# Mutating a minibinder against a Cognatishimia phosphatase

A loop phenylalanine offers its ring at this site on a Cognatishimia dual specificity protein phosphatase family protein, alongside other hydrophobic side chains and many arginines and lysines. Every structure and outcome here, whether gain, loss or tie, is computed rather than measured.

Target: MSLIKRIQAWDSRKRTEANRALVADFSVDAAERYVTWYDHGFFRRYWSNLHQIAPGVYRSNYPNGRRFPNLAELGIKTILNLRGGAGSVPYLLEEHYCRDYGITMHTLNLNARYAPDPKELLALLDLFDSVEKPFLMHCKSGADRAGLASALYLIHSEGMSVAEAQAMLSFKYLHVNDRKTGIMGHTLRAYGRAQAQTGVSLRDWLLHAYDQEAEQASFDAERRN

Starting binder: MSFEDASKILRKYFSKEQFEILIKLYEKGDYEEMLIKMKEFSDADDDEDLDDFVRELFMFIIN

Predicted starting complex, target first:
């Protein structure tokens, strides 16, 4: 086991215990300490991965409490939480600040390391069609799930080509095409092939053609070496 | 951050051989390859929490 794995295993156990206690007896001050030390919030003091991708549309990492005055200044009306984890400490803390700032919060439970669930992606498209702008979409790092969601927004809502939208899954946003998170770009390219063949819309492709397990198997086959 | 501070952090988390590769990439400014190698050396592929930590550590080092 690498040195970094041993350090993380020790932290993981303490994190689980602290999370359980705070869910049972929530406190904003204790939740902020939890996020700082157990959910990598200390590092997010120094970078936000915040970018505007279209008029009134933003992407970022998980917004801690210090980010909310800036979000208010940008006029953010809606947050799309792609990280999920309803009932967890980071989630409860985000809910608290959204209530304080009058920001509407929607939650999807996307996985950065597996082919996306089509029900979640269809719900995402529905949100793109309905939510009040300006809106922010985020995950934990702002790189992978936020990258896929940003690409889908640009395709679905702005009519951008799949080839151009691929830029949302790039090192500019800290996305790297590794053995796990590479599934994000792989899924986007699968839609690109379908669109090129038949002109199918993203919504219809997700409803009628996309097969999550087959997409994962296709990605796994490409990585077999 | 300074070369000295980056060196201290990288030595804490990586073997001597891994450190030598990473510090050279850091000095060259080849940050994309540096992140790729950090994830490889950490075996982060199968551990989402470790992968997230590695990425956050990377951002801390290069800023």
């Amino acid at each position: 086991m690498s040195l970094i794995k041993r350090i993380q295993a020790w932290d993981s156990r303490k994190r689980t215990e602290a999370n359980r206690a705070l869910v049972a007896d929530f406190s904003v001050d204790a939740a902020e300490r939890y996020v700082t030390w157990y959910d990598h919030g200390f590092f997010r003091r120094y970078w936000s991965n915040l970018h505007q991708i279209a008029p009134g549309v933003y992407r970022s990492n998980y917004p801690n409490g210090r980010r909310f005055p800036n979000l208010a200044e940008l006029g953010i009306k809606t947050i799309l939480n792609l990280r999920g984890g309803a009932g967890s400490v980071p989630y409860l803390l985000e809910e608290h600040y959204c209530r304080d700032y009058g920001i509407t919060m929607h939650t999807l439970n996307l996985n950065a390391r597996y082919a996306p669930d089509p029900k979640e992606l269809l719900a995402l498209l529905d949100l793109f069609d309905s939510v009040e702008k300006p809106f922010l979409m985020h995950c934990k790092s702002g790189a992978d799930r936020a990258g896929l969601a940003s690409a889908l927004y640009l395709i679905h809502s702005e009519g951008m080509s799949v080839a151009e939208a691929q830029a949302m899954l790039s090192f500019k946003y800290l996305h790297v095409n590794d053995r796990k998170t590479g599934i994000m770009g792989h899924t986007l390219r699968a839609y690109g092939r379908a669109q090129a063949q038949t002109g199918v819309s993203l919504r219809d492709w997700l409803l009628h053609a996309y097969d999550q397990e087959a997409e994962q198997a296709s990605f796994d086959a490409e990585r077999r070496n | 951050m300074s070369f000295e501070d980056a060196s201290k952090i990288l030595r804490k988390y990586f073997s001597k051989e891994q450190f030598e590769i990473l510090i050279k990439l850091y000095e060259k400014g080849d940050y994309e390859e540096m992140l790729i190698k950090m994830k490889e050396f950490s075996d982060a592929d199968d551990d989402e929490d470790l992968d997230d930590f590695v990425r956050e550590l990377f951002m801390f080092i290069i800023n």

That phenylalanine is the target's Phe171. All mutations are in the 63-residue binder, and each design is compared with the working design, the best so far.

## p.Leu35Phe/p.Glu48Asp

Were the binder to carry p.Leu35Phe/p.Glu48Asp, how would it fare? Likely on par, so the starting binder remains the working design. In helix 3, Phe35 adds the target's Leu174 to existing contacts with Phe171 and Val176. In helix 4, the shorter Asp48 loses a salt bridge to the target's Arg145. These effects may cancel.

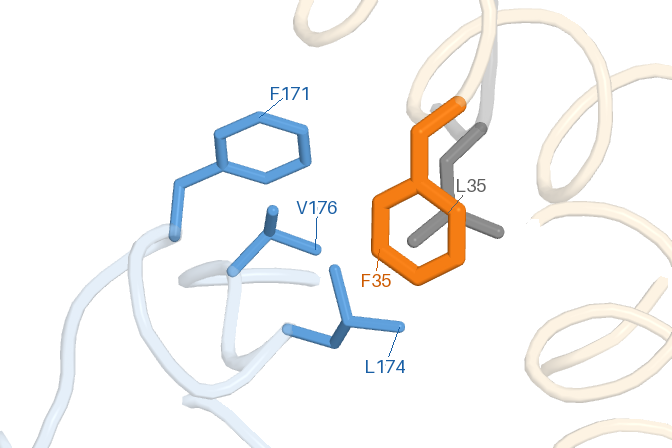
Position 35 in p.Leu35Phe, old side chain gray and new orange, with the target's Phe171, Leu174 and Val176 in blue. Throughout, dashed lines are the polar contacts of just the one model drawn; the text counts only contacts that most of the models share.

## p.Glu32Val/p.Phe53Leu

What's the predicted outcome of p.Glu32Val/p.Phe53Leu? A reduction. Val32 in helix 3 still touches the target's Phe171. In helix 4, Phe53 spans the target's Ile4, His40 and Phe43, whereas leucine reaches only His40, making the missing ring the likelier cause.

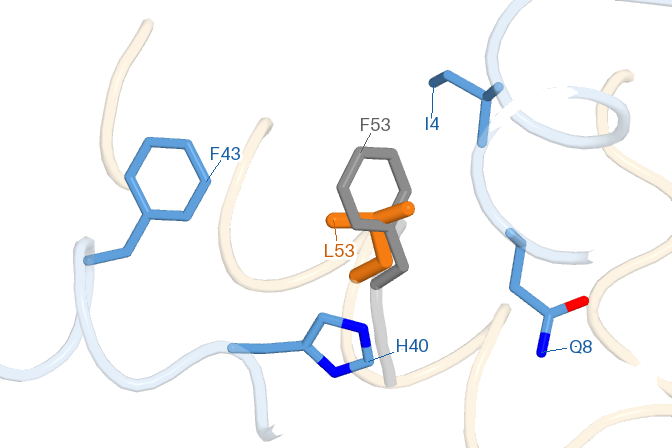
p.Phe53Leu beside the target's Ile4, Gln8, His40 and Phe43.

## p.Arg55Lys

With budget only for improvements, does p.Arg55Lys qualify? It does: predicted binding rises, and this becomes the working design. Lys55 in helix 4 keeps the salt bridge to the target's Asp144 and the contact with Ala143, but lets go of Leu174, which the binder's Leu35 now touches. A slimmer positive side chain may fit better here.

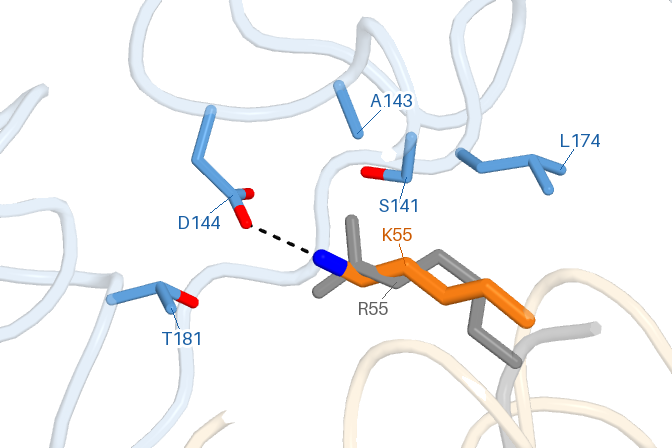
p.Arg55Lys beside the target's Ser141, Ala143, Asp144 and Leu174.

## p.Phe53Gln/p.Lys55Leu

Is it true that p.Phe53Gln/p.Lys55Leu would leave binding unaffected? No, it is predicted to drop. Polar Gln53 gives up the target's Ile4 and Phe43, while uncharged Leu55 cannot pair with Asp144 and merely grazes Trp47 and Ser141. Either loss could be responsible.

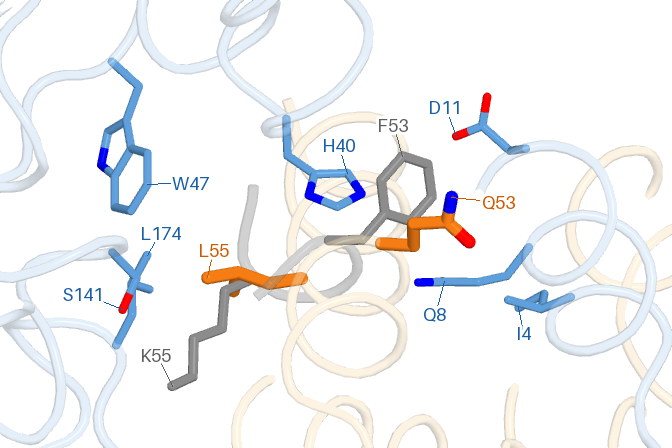
p.Phe53Gln/p.Lys55Leu with target residues including Ile4, His40, Trp47 and Ser141.

## p.Glu32Tyr/p.Phe53Thr

Verdict on p.Glu32Tyr/p.Phe53Thr? Detrimental, by prediction. Tyr32 reaches the target's Val176 as well as Phe171, but Thr53 trades the ring's broad packing for a hydrogen bond to the target's His40. That seems poor payment for uncovering a hydrophobic patch.

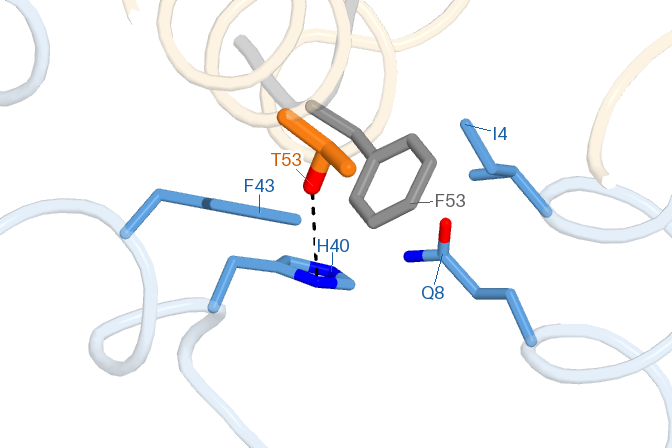
p.Phe53Thr beside the target's Ile4, Gln8, His40 and Phe43.

## p.Tyr31Gln/p.Glu56Leu

How would a binder carrying p.Tyr31Gln/p.Glu56Leu fare? Likely better, and both mutations join Lys55 in the working design. Gln31 in helix 3 keeps the contact with the target's Phe171. Leu56 in helix 4 lies against the target's Phe43, Arg44 and Trp47, as glutamate did, and adds His40. These largely aromatic surroundings plausibly prefer an uncharged side chain, though the two mutations' contributions are not separated.

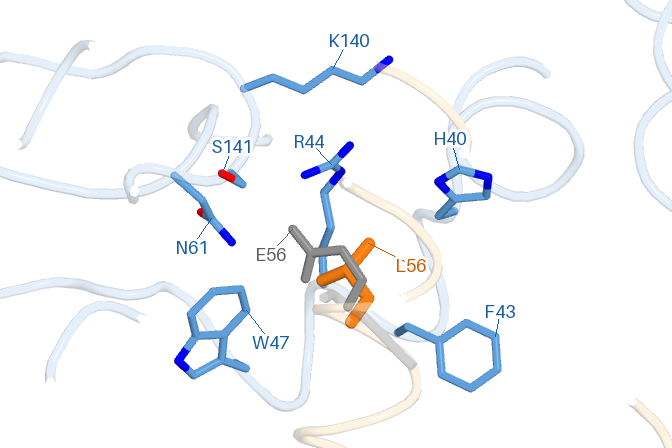
p.Glu56Leu among the target's His40, Phe43, Arg44 and Trp47.

## p.Leu56Thr

What does p.Leu56Thr do to predicted binding? It brings no meaningful shift, so leucine stays. Threonine loses the target's His40 but retains Phe43, Arg44 and Trp47, and the binder's Asp49 gains a salt bridge to the target's Arg83. A smaller neutral residue apparently suffices.

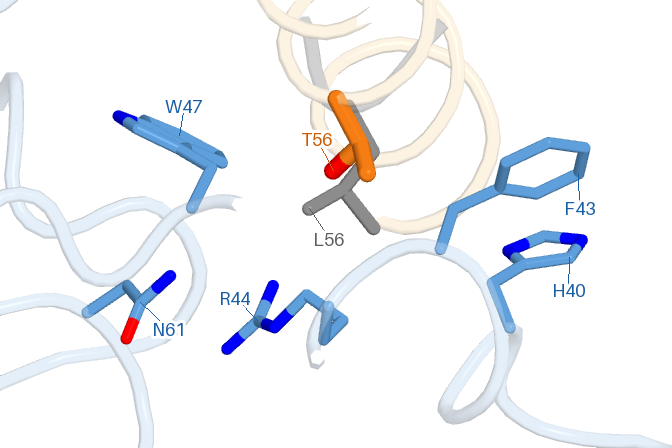
p.Leu56Thr among the target's His40, Phe43, Arg44 and Trp47.

## p.Ile9Thr/p.Ser42Ala

If only gains are worth paying for, does p.Ile9Thr/p.Ser42Ala qualify? No, predicted binding falls steeply, and the binder cannot be placed reliably. Ile9 in helix 1 has no lasting target contact, and Ser42 in helix 3 only brushes the target's Ser2, Ile4 and Lys5. The contacts don't explain this; the binder's own fold may suffer.

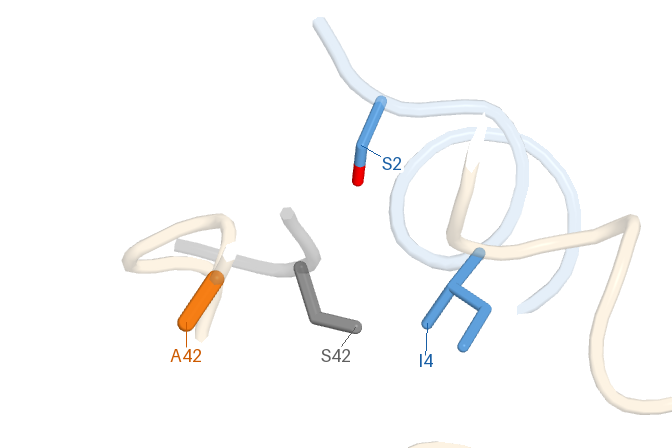
p.Ser42Ala, laid onto the earlier design's pose, near the target's Ser2 and Ile4.

## p.Tyr13Ile/p.Asp46Gln

Would p.Tyr13Ile/p.Asp46Gln leave binding unchanged? No, a large drop is predicted, with no dependable bound position. Tyr13 in helix 1 rests on the target's Ile4 and Ile7, and the binder's loop residue Asp46 pairs with the target's Arg179 and Lys180. Losing the ring, the charge or both could loosen the complex.

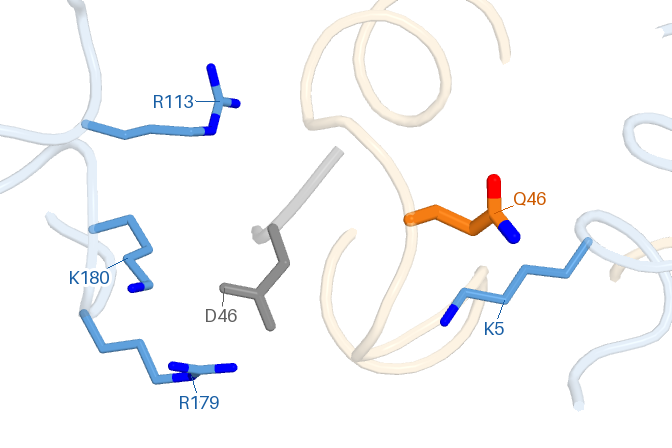
p.Asp46Gln, superimposed on the earlier pose, near the target's Lys5, Arg113, Arg179 and Lys180.

## p.Gln31Val/p.Ala44Lys

And the verdict on p.Gln31Val/p.Ala44Lys? Strongly detrimental in the model, which leaves the binder's placement uncertain. Gln31 touches the target's Phe171, and the binder's loop residue Ala44 sits just beside the target's Arg113. Lysine there could be repelled, although valine's share is unknown.

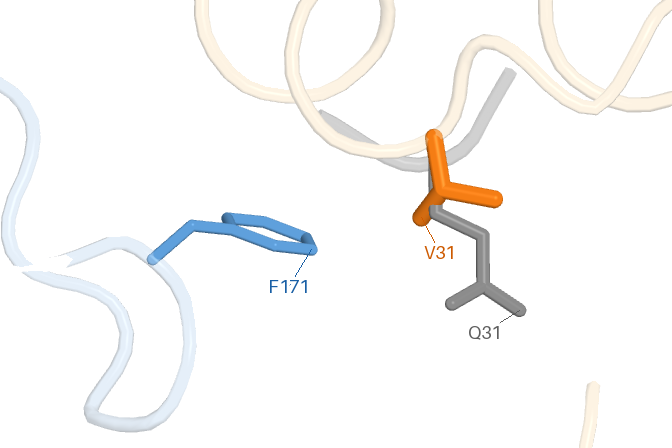
p.Gln31Val, overlaid on the earlier pose, beside the target's Phe171.

## p.Phe14Leu/p.Asp47Glu

Were the binder given p.Phe14Leu/p.Asp47Glu, how would it compare? Likely far worse. Both positions lie in loops: 14 makes no steady target contact with either side chain, and 47 makes only glancing ones. However, the binder's Asp46 and Glu48 lose salt bridges to the target's Arg179 and Arg83, respectively, suggesting a disturbed acidic loop.

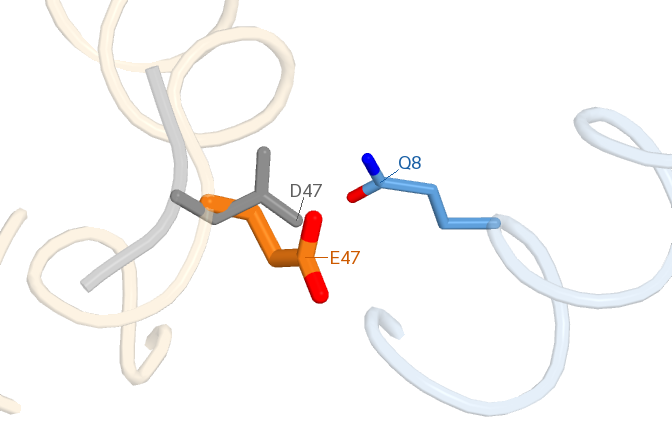
p.Asp47Glu near the target's Gln8.

## p.Lys12Arg/p.Asp49Glu

What outcome is computed for p.Lys12Arg/p.Asp49Glu? A large reduction, with no trustworthy arrangement of the complex. Lys12 in helix 1 hardly meets the target's Leu3, whereas Asp49 in helix 4 bridges the target's Arg15 and Lys140. Both charges are preserved, so side-chain length or shape may matter.

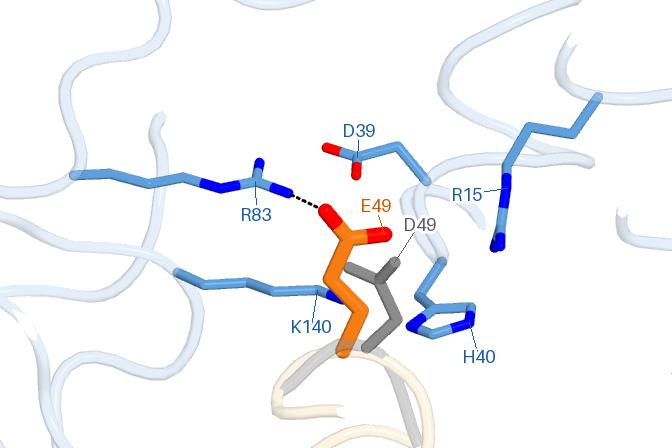
p.Asp49Glu with target residues including Arg15, Arg83 and Lys140.

## p.Ser42Tyr/p.Leu56His

On a budget reserved for improvements, does p.Ser42Tyr/p.Leu56His make the cut? No, predicted binding goes down sharply. Tyr42 settles against the target's Ile4, but His56 keeps only Phe43 and Trp47 of leucine's four partners. The binder's Asp45 also releases the target's Arg179. Either new ring might shift the fit.

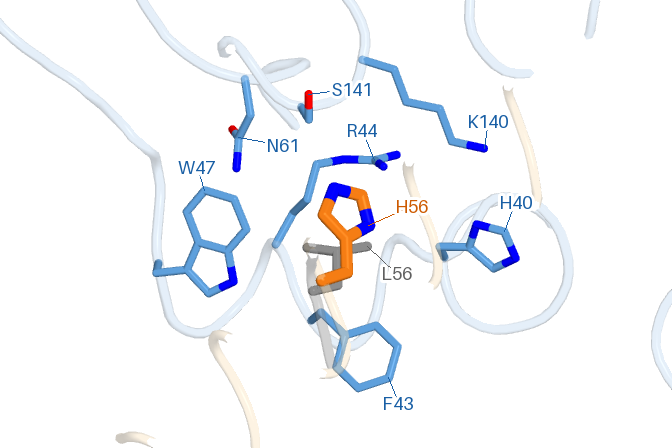
p.Leu56His among the target's His40, Phe43, Arg44 and Trp47.

## p.Gln31Tyr/p.Leu56Asp

Is binding indifferent to p.Gln31Tyr/p.Leu56Asp? No, it is expected to drop. The restored Tyr31 still touches the target's Phe171. Asp56 forms a salt bridge to the target's Arg44 but abandons His40 and Trp47. This fits a preference for neutral packing at 56, though tyrosine may also contribute.

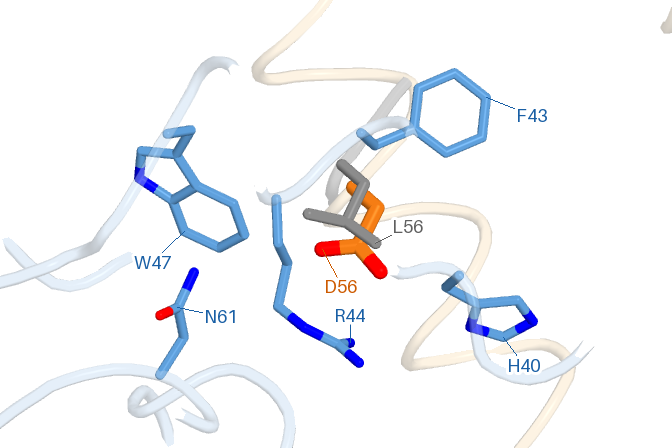
p.Leu56Asp among the target's His40, Phe43, Arg44 and Trp47.

## p.Leu50Tyr/p.Asp51Leu

What's the verdict on p.Leu50Tyr/p.Asp51Leu? Severely detrimental by prediction, with no convincing docked position. In helix 4, Leu50 nestles against the target's Ile4, Lys5 and Gln8, where tyrosine may be too bulky. Leucine at 51 removes a charge close to the target's Asp144 and Asp178, but also forfeits the salt bridge to Arg113.

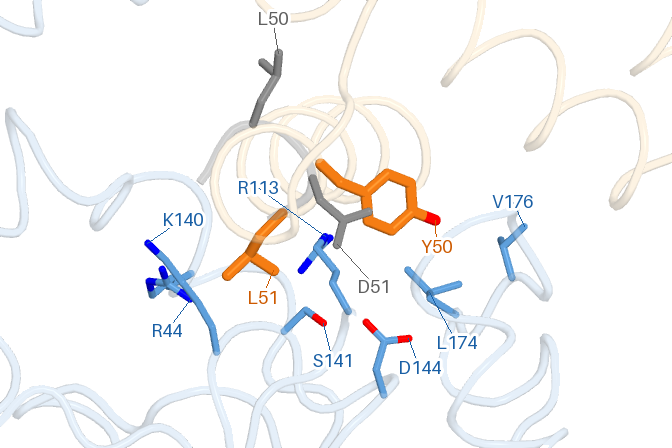
p.Leu50Tyr/p.Asp51Leu, laid onto the earlier pose, with target residues including Arg113, Lys140 and Asp144.

## p.Gln31Ile/p.Phe53Leu

How would the binder do with p.Gln31Ile/p.Phe53Leu? Likely worse. Ile31 keeps the target's Phe171, and this time Leu53 retains the target's Ile4, His40 and Phe43. Lost partners therefore don't explain the result, though leucine may cover them less fully than a ring.

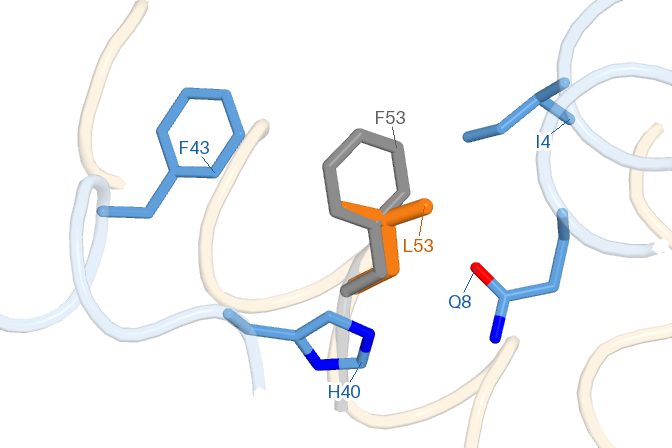
p.Phe53Leu beside the target's Ile4, Gln8, His40 and Phe43.

## p.Glu32Lys

What's the predicted effect of p.Glu32Lys? No meaningful shift, so glutamate stays. Lysine touches the target's Phe171 just as glutamate does, while the binder's Leu35 slips off the target's Val176. Charge seems unimportant at 32, which lends some support to blaming position 53 in the designs that changed both.

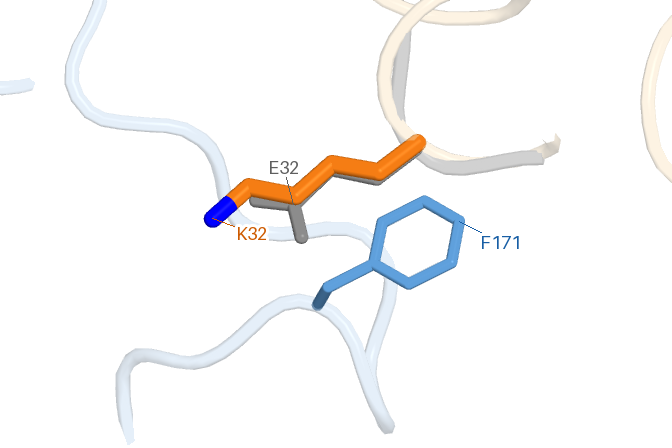
p.Glu32Lys beside the target's Phe171.

## What does this target want from a binder?

The best design carries p.Tyr31Gln/p.Arg55Lys/p.Glu56Leu. It is predicted to bind far better than the starting binder, with a confidently modelled interface.

Final binder: MSFEDASKILRKYFSKEQFEILIKLYEKGDQEEMLIKMKEFSDADDDEDLDDFVKLLFMFIIN

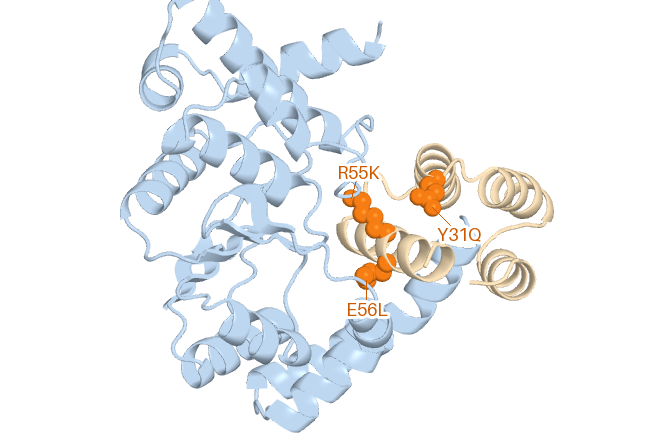
The whole final complex, target pale blue and binder pale orange, with side chains that differ from the start as orange spheres.

The predictions favor hydrophobic cover for two target patches. The binder's Tyr13, Leu50, Phe53, Leu56 and Phe60 cover the patch around Ile4, Phe43 and Trp47, while its Leu35, Phe58 and Met59 meet the one around Phe171 and Leu174. Position 53 appears to need its ring, since every design replacing it fares worse. Position 56 suits leucine or threonine, and 32 accepts either charge.

They also favor matched charges: lysine rather than arginine at 55, facing the target's Asp144, and acids at 45, 46, 48, 49 and 51, facing its arginines and lysines.

They argue against an acid at 56, a positive charge at 44, extra bulk at 42 or 50, and lengthening Asp47 or Asp49, though each warning rests on paired mutations. Even binder residues with little target contact, such as Ile9 and Phe14, look risky to change.